The target is a helix-turn-helix domain protein from Methanomassiliicoccales.

Target sequence: MEIEEVAKALSSDTRLKILRLLAEGEASAVHVYKVYNERFSDRRERATIYRELEVLFKCNFLVKTYKEESKEIVYRLAARSINLDLIQMTACAGP

Starting antibody Fv, with heavy (H:) and light (L:) chains each numbered sequentially: VH: EVKLLESGPGLVAPSESLSITCTISGFSLADHPISWIRQPPGKGLEWLGVIWDDGETYFNSLFKSRLSITRDNSKSQVFLEMDSLQTDDTAMYYCAKTNDFNSPEYWGQGTSVTVSS VL: EIVMTQSPKFMSTSIGDRVNITCKATQNVFDRLTWYQQKPGQSPQALIFLIERRDTGVPARFTGSGSGTDFTLTINNVKSEDLADYFCLQSFSEEATFGSGTKLEIK

Structure prediction before any mutation:
């Protein structure tokens, strides 16, 4: 994972708030939307929440799972931490 | 079994208002969004709007000034209202149970509305 | 508003053929792309959700593919019951948008 991608993903206040919410457990985009707008004063549209979740997924901060029975997508944190290697200029999931 | 049934006036004079009722069974309006879609004769599908499980509504921007979507959860009913109908509003009108990514999943059979003087 | 450009508008094909129907979006819709089938005289029915996931009961000869802005519905081994109109839908934005539709005729 490239350091630039990590820095870009973490430079968004909205994405940081989404990561805080997912630290509490896995959730669908609709659930994240509802809890985000209940908990934070900077209300976001459904499309915005979904877009930011997909950015975090593409950057490997999240894992996405399709639940066949309920026909929904849920997101969860891929790792608890990220290690930055300043010599190699890389980022990887921590322990 | 999921079912949706649209009930409307059939015939409407130009400049009058349209009111259509969608009666649902087999699921709860508190858990699922409902979308409205129409189809003019021989033409494609036009998305009109959605009412989410929390009561929020979104509309097609071309029709937004003329549309209202409301619901009564205790009666399992969703209502579409459209003002100032013209002949090009003639269409089959559908309601649909919609999933959490805003895609209509189960459709009613539709109700035909003709706008004619 | 996100515009969905669907092609072809009409297609005439033979039983056993392979058919491709495309949708192009004016901006990235991620995986919020659904395909519908509407047989003559019937309400639309969902075929494929989330680009590639077949709804319950949909034959395996229907497949969906694509990403971002470009999407394809493929019908392999076309059968007479596949005579229908086909529509794509983007539902990424709050205002969902249908493609203009493709009429599939069987020779």
């Amino acid at each position: 994972m490239e350091i630039e991608e990590v820095a870009k993903a973490l430079s968004s206040d909205t994405r940081l708030k989404i990561l805080r919410l997912l630290a509490e457990g896995e959730a669908s985009a609709v659930h994240v939307y509802k809890v985000y707008n209940e908990r934070f004063s900077d209300r976001r549209e459904r499309a915005t929440i979904y877009r930011e979740l997909e950015v975090l997924f593409k950057c490997n901060f999240l894992v996405k799972t399709y639940k066949e029975e309920s026909k929904e997508i849920v997101y969860r944190l891929a790792a608890r931490s990220i290690n930055l290697d300043l010599i190699q200029m890389t980022a990887c999931a921590g322990p | 079994e999921v079912k949706l049934l649209e009930s409307g006036p059939g015939l409407v004079a130009p400049s009058e208002s349209l009111s259509i009722t969608c009666t649902i069974s087999g699921f709860s309006l508190a858990d699922h969004p409902i979308s409205w879609i129409r189809q003019p004769p021989g033409k494609g599908l036009e998305w009109l709007g959605v009412i989410w499980d929390d009561g929020e509504t979104y509309f097609n921007s071309l029709f937004k000034s003329r549309l209202s979507i409301t619901r009564d959860n205790s009666k399992s009913q969703v209502f579409l209202e459209m003002d100032s109908l013209q002949t090009d509003d003639t269409a089959m009108y559908y309601c649909a149970k919609t999933n959490d990514f805003n895609s209509p999943e189960y459709w009613g059979q539709g109700t035909s509305v003709t706008v004619s003087s | 508003e996100i515009v969905m450009t669907q092609s072809p508008k009409f297609m005439s094909t033979s039983i056993g053929d392979r058919v491709n129907i495309t949708c192009k979006a004016t901006q990235n819709v991620f995986d919020r792309l659904t395909w519908y089938q509407q047989k003559p005289g019937q309400s639309p029915q969902a075929l494929i959700f989330l680009i590639e996931r077949r709804d319950t009961g949909v034959p395996a000869r229907f497949t969906g593919s694509g990403s971002g802005t470009d999407f394809t519905l493929t019908i392999n081994n076309v059968k007479s019951e596949d005579l229908a109109d086909y529509f794509c839908l983007q539902s990424f934005s709050e205002e969902a948008t249908f493609g203009s539709g493709t009429k599939l005729e069987i020779k």

Nothing here is measured: all structures and effects on binding are computed predictions.

What does L:Arg32Tyr + L:Phe92Leu do? Both original residues rest against target Tyr50, and L:Phe92 also meets Ala47 and Arg51.

Result: The variant scores below the starting design, which remains the baseline. L:Tyr32 keeps Tyr50, reaches Ile73 and hydrogen-bonds to Glu54, but L:Leu92 holds only Arg51. L:Phe30 and L:Asp31 also lose Tyr50, so poorer coverage of that ring may be the cost.

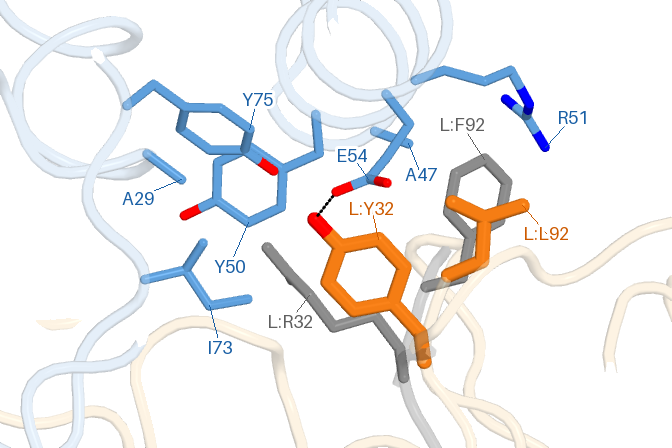
L:Arg32Tyr + L:Phe92Leu near target Tyr50, Arg51 and Glu54, with old side chains gray, new ones orange and target residues blue. Each close-up shows one of several predicted models, with close polar atoms joined by dashes; the description keeps to bonds found in a majority of the models.

How does H:Glu56Asp + L:Glu94Asn fare? H:Glu56 hydrogen-bonds to target Tyr33 and forms a salt bridge with Arg46. L:Glu94 bonds to the backbone of target Arg46 and Ala47, close to Glu45.

Result: The pair is predicted to be beneficial and becomes the baseline. H:Asp56 keeps both interactions, while L:Asn94 only grazes the target. Removing a negative charge beside Glu45 may help, though neither swap is tested alone.

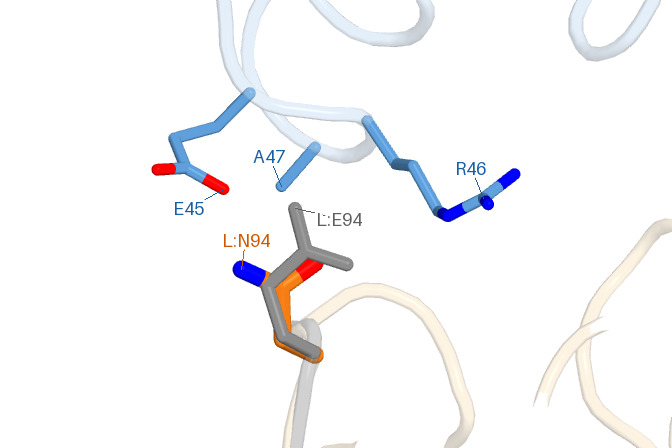
L:Glu94Asn beside target Glu45, Arg46 and Ala47.

What about L:Ser93Tyr + L:Asn94Lys? These CDR-L3 residues lightly brush the target, the serine at Ala47 and the asparagine from Glu45 to Ala47.

Result: The variant scores far below the baseline and is dropped. It has no reliable modelled pose, so crowding by the larger side chains is only a guess.

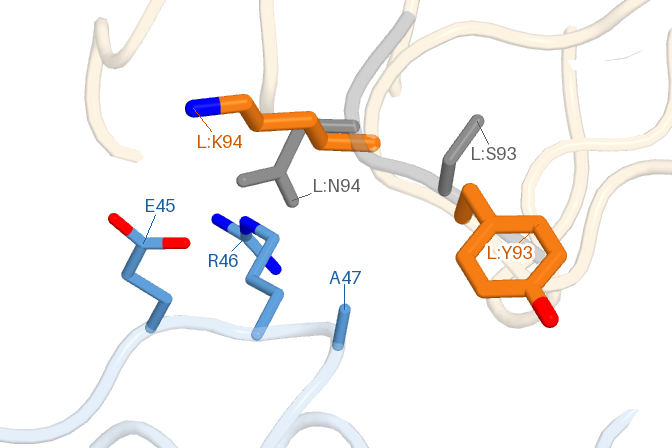
L:Ser93Tyr + L:Asn94Lys with target Glu45, Arg46 and Ala47.

What happens with L:Asn94Arg, at that same light contact with target Glu45, Arg46 and Ala47?

Result: This swap is predicted to destabilize the complex and is not kept. L:Arg94 forms a salt bridge with Glu45, but L:Phe92 loses target Arg51. A long, positive side chain may fit poorly so near Arg46.

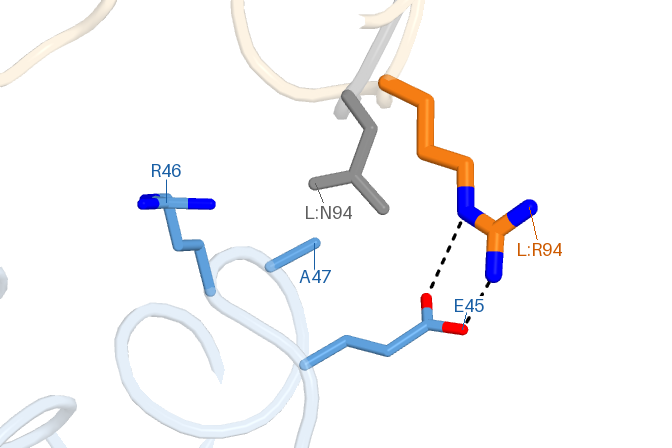
L:Asn94Arg beside target Glu45, Arg46 and Ala47.

What follows from H:Tyr58Lys + L:Leu50Lys? The tyrosine hydrogen-bonds to target Glu45, and the leucine lies on Tyr66 and Ile73 in the target's strands.

Result: The pair is predicted to be strongly deleterious, with no dependable pose, and the baseline stands. Burying a charge on a hydrophobic patch is a plausible cause, but losing the tyrosine could also matter.

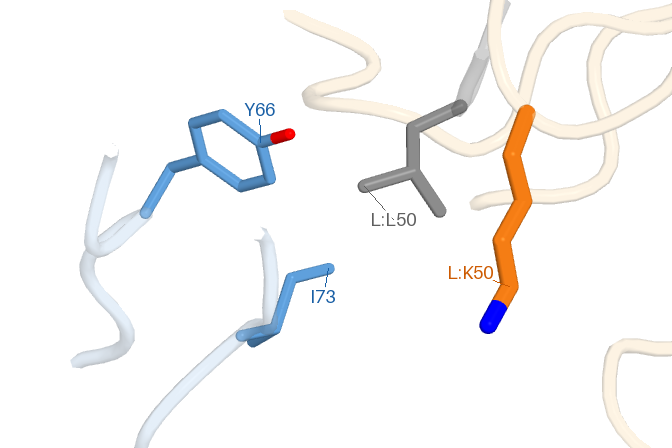
L:Leu50Lys with target Tyr66 and Ile73.

How does L:Phe92Met compare? The phenylalanine presses against Tyr50 and Arg51 on a target helix.

Result: It scores above the baseline and is carried forward. L:Met92 touches the same residues, so the contacts alone do not explain the gain. A flexible hydrophobic chain may fit them better than a rigid ring.

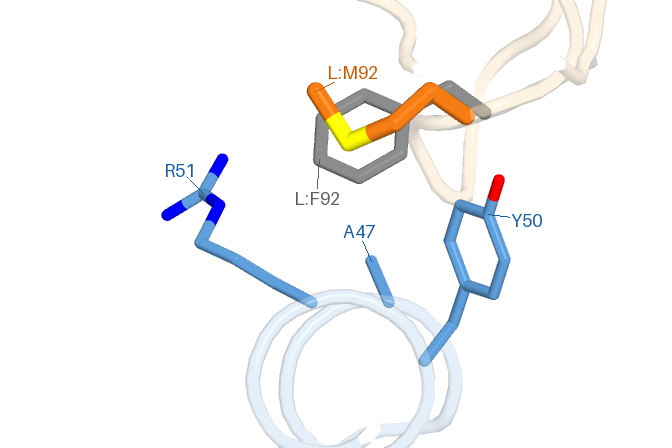
L:Phe92Met near target Ala47, Tyr50 and Arg51.

What does L:Arg32Tyr do by itself? This CDR-L1 arginine leans on target Tyr50.

Result: The predicted effect is deleterious, so arginine stays. L:Tyr32 keeps Tyr50 and hydrogen-bonds to target Glu54 and Tyr75, but H:Asp56 loses its salt bridge to Arg46. A positive charge may be more useful here, with target Glu54 and L:Asp31 nearby.

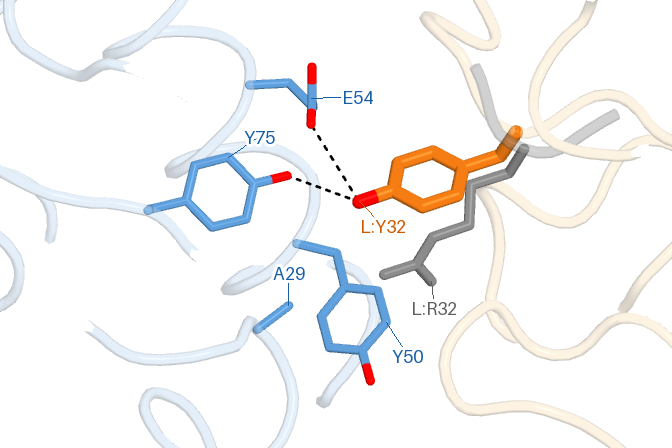
L:Arg32Tyr among target Tyr50, Glu54 and Tyr75.

What comes of H:Phe101Trp, where the CDR-H3 phenylalanine only skims target Lys71?

Result: The swap is predicted to be neutral and is not adopted. H:Trp101 reaches target Tyr66 and Ile73, and L:Arg32 gains a salt bridge with Glu54. Meanwhile, H:Asp56 loses target Arg43, and L:Phe30 and L:Asp31 lose contacts with Tyr50. Gains and losses may cancel.

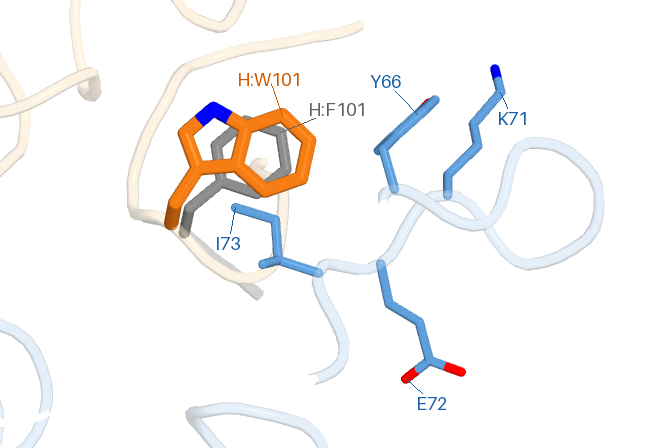
H:Phe101Trp near target Tyr66, Lys71 and Ile73.

What is the effect of H:Asp53Ala? This CDR-H2 aspartate forms a salt bridge with target Lys34.

Result: The variant scores about level with the baseline, which is retained. H:Ala53 makes no lasting contact. The bridge may contribute little, as is common when water competes for both charges.

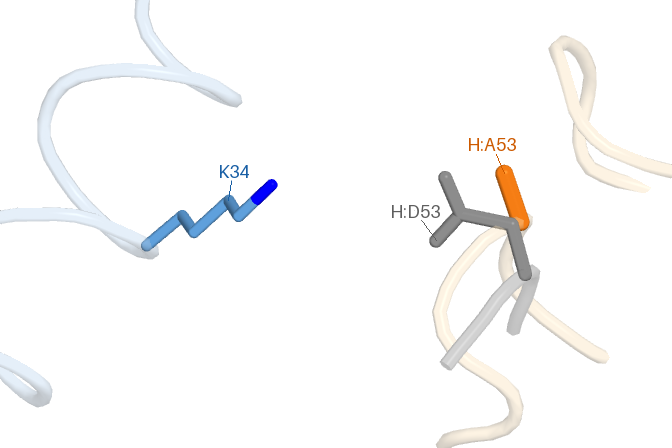
H:Asp53Ala with target Lys34.

How about L:Leu50Lys + L:Ser93Asn? The leucine covers target Tyr66 and Ile73, while the serine just reaches Ala47.

Result: These swaps are predicted to destabilize the complex greatly and are discarded. No trustworthy pose emerges. A similar outcome with a different partner swap casts suspicion on L:Lys50, without isolating it.

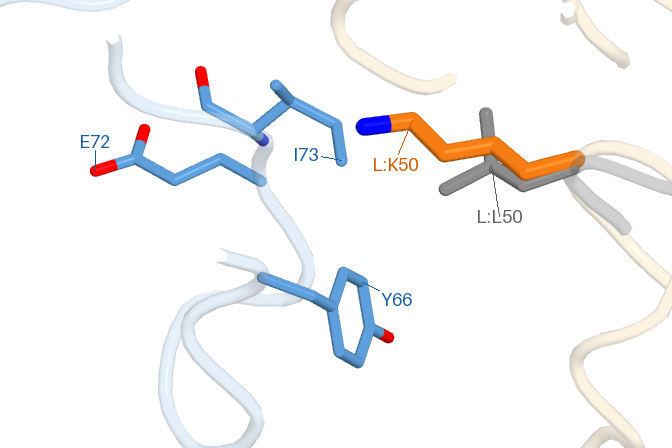
L:Leu50Lys, laid onto the baseline's pose, near target Tyr66, Glu72 and Ile73.

Where does L:Arg32Val + L:Thr56Ser lead? The arginine sits against target Tyr50, and the threonine makes a glancing contact with Lys71.

Result: Scoring far below the baseline, the variant is set aside. L:Val32 still touches Tyr50, and L:Ser56 gains a backbone hydrogen bond to target Glu68. Losing arginine's charge and reach would fit the tyrosine result, though the serine may share the blame.

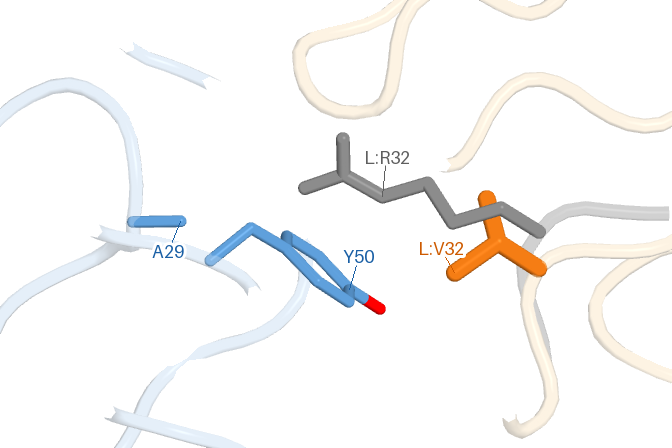
L:Arg32Val beside target Ala29 and Tyr50.

What does H:Glu105Gly + L:Ser93Val change? The glutamate forms a salt bridge with target Lys71, and the serine grazes Ala47.

Result: The combination is predicted to be deleterious and is left behind. H:Gly105 has no stable contact, while L:Val93 hardly meets Ala47. The lost bridge is a likely cause, although glycine could also loosen the loop and valine's effect is unknown.

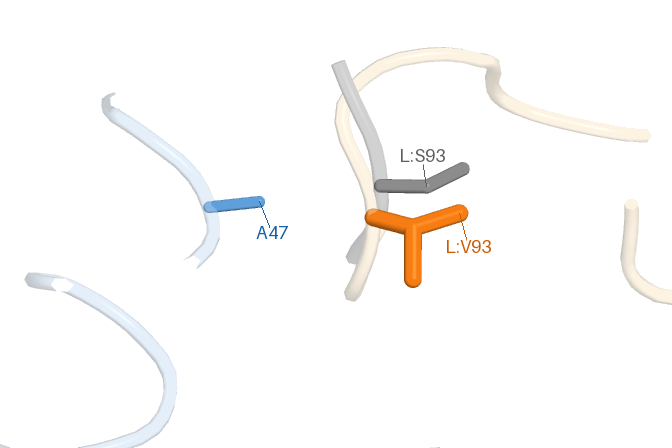
L:Ser93Val beside target Ala47.

How does L:Arg53Val perform? This CDR-L2 arginine lies against target Tyr66.

Result: It scores below the baseline, and arginine is kept. L:Val53 still touches Tyr66, but presumably cannot match a long, positively charged side chain's attraction to the aromatic ring.

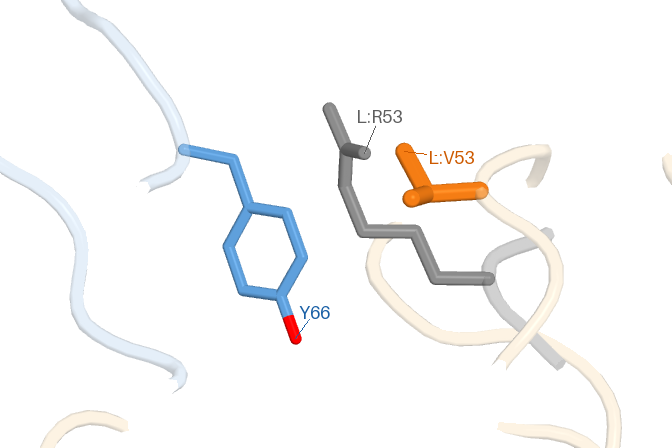
L:Arg53Val against target Tyr66.

What happens with H:Asn99Leu + L:Ile51Ala? Neither original residue, in CDR-H3 and CDR-L2 respectively, touches the target consistently.

Result: The pair is predicted to stabilize the complex and becomes the baseline. H:Leu99 rests on target Lys71, H:Phe101 settles onto Tyr66 and Ile73, and H:Trp52 gains Tyr50. Leucine may suit the lysine's hydrocarbon stem, but L:Ala51, still out of contact, could help indirectly. The Arg43 and Tyr50 contacts lost with H:Phe101Trp disappear here too, as in several lower-scoring variants, so they explain little.

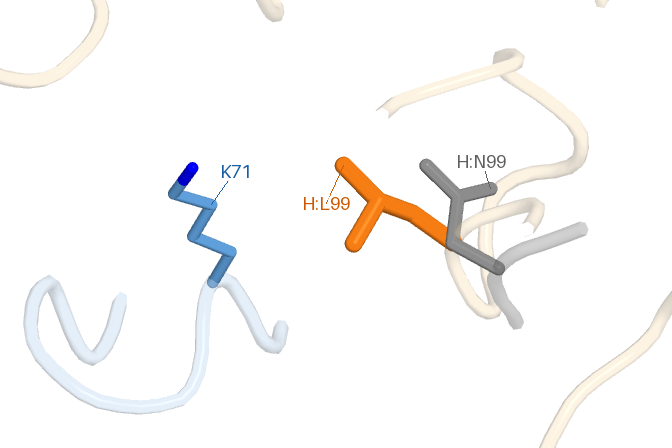
H:Asn99Leu beside target Lys71.

What about L:Leu50Met + L:Arg53Trp? Both original residues contact target Tyr66, and the leucine also touches Ile73.

Result: The variant scores below the baseline and is not kept. L:Trp53 stays on Tyr66, but L:Met50 holds only Ile73, and H:Phe101 loses Tyr66 too. Poorer packing around that ring or the missing arginine charge could be responsible.

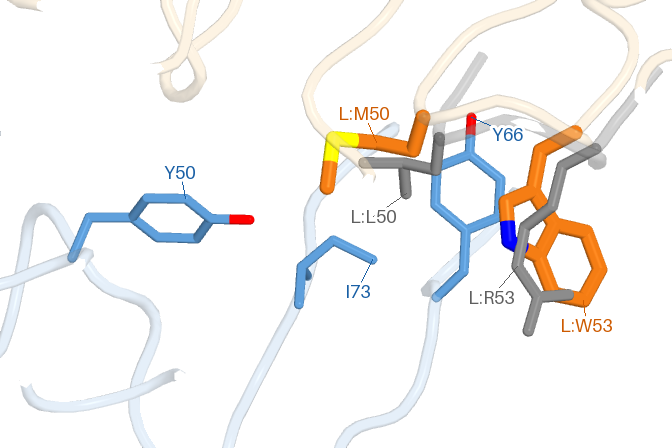
L:Leu50Met + L:Arg53Trp near target Tyr50, Tyr66 and Ile73.

The best design carries H:Glu56Asp + H:Asn99Leu + L:Ile51Ala + L:Phe92Met + L:Glu94Asn. It scores far above the start and has a confidently modelled interface.

Final sequence: VH: EVKLLESGPGLVAPSESLSITCTISGFSLADHPISWIRQPPGKGLEWLGVIWDDGDTYFNSLFKSRLSITRDNSKSQVFLEMDSLQTDDTAMYYCAKTLDFNSPEYWGQGTSVTVSS VL: EIVMTQSPKFMSTSIGDRVNITCKATQNVFDRLTWYQQKPGQSPQALIFLAERRDTGVPARFTGSGSGTDFTLTINNVKSEDLADYFCLQSMSNEATFGSGTKLEIK

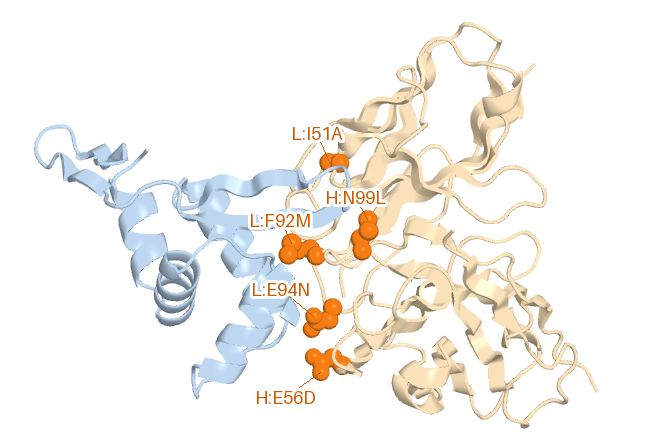
The final complex, with the target pale blue, the binder pale orange and side chains that differ from the start as orange spheres.

What does this target want from a binder? Along the helix bearing target Tyr50, Arg51 and Glu54, the predictions favor methionine over phenylalanine at L:92, with L:Phe30 alongside. They also favor arginine at L:32, which pairs with Glu54 in the final model. Target Arg46 is held by the acidic H:Asp54 and H:Asp56 and the aromatic H:Trp52 and H:Tyr58, while a small, neutral residue appears to suit L:94 nearby.

On the strands, the predictions favor hydrophobic cover of target Tyr66 and Ile73 by L:Leu50 and H:Phe101, with L:Arg53 against Tyr66. Target Lys71 takes H:Leu99 and the acidic H:Glu105 and L:Asp55. Tryptophan at H:101 and alanine at H:53 are tolerated without gain.

The predictions argue against replacing either L:Arg32 or L:Arg53, and against long, positive side chains at L:94. Lysine at L:50 and removal of H:Glu105 also look risky, although those warnings rest on paired swaps.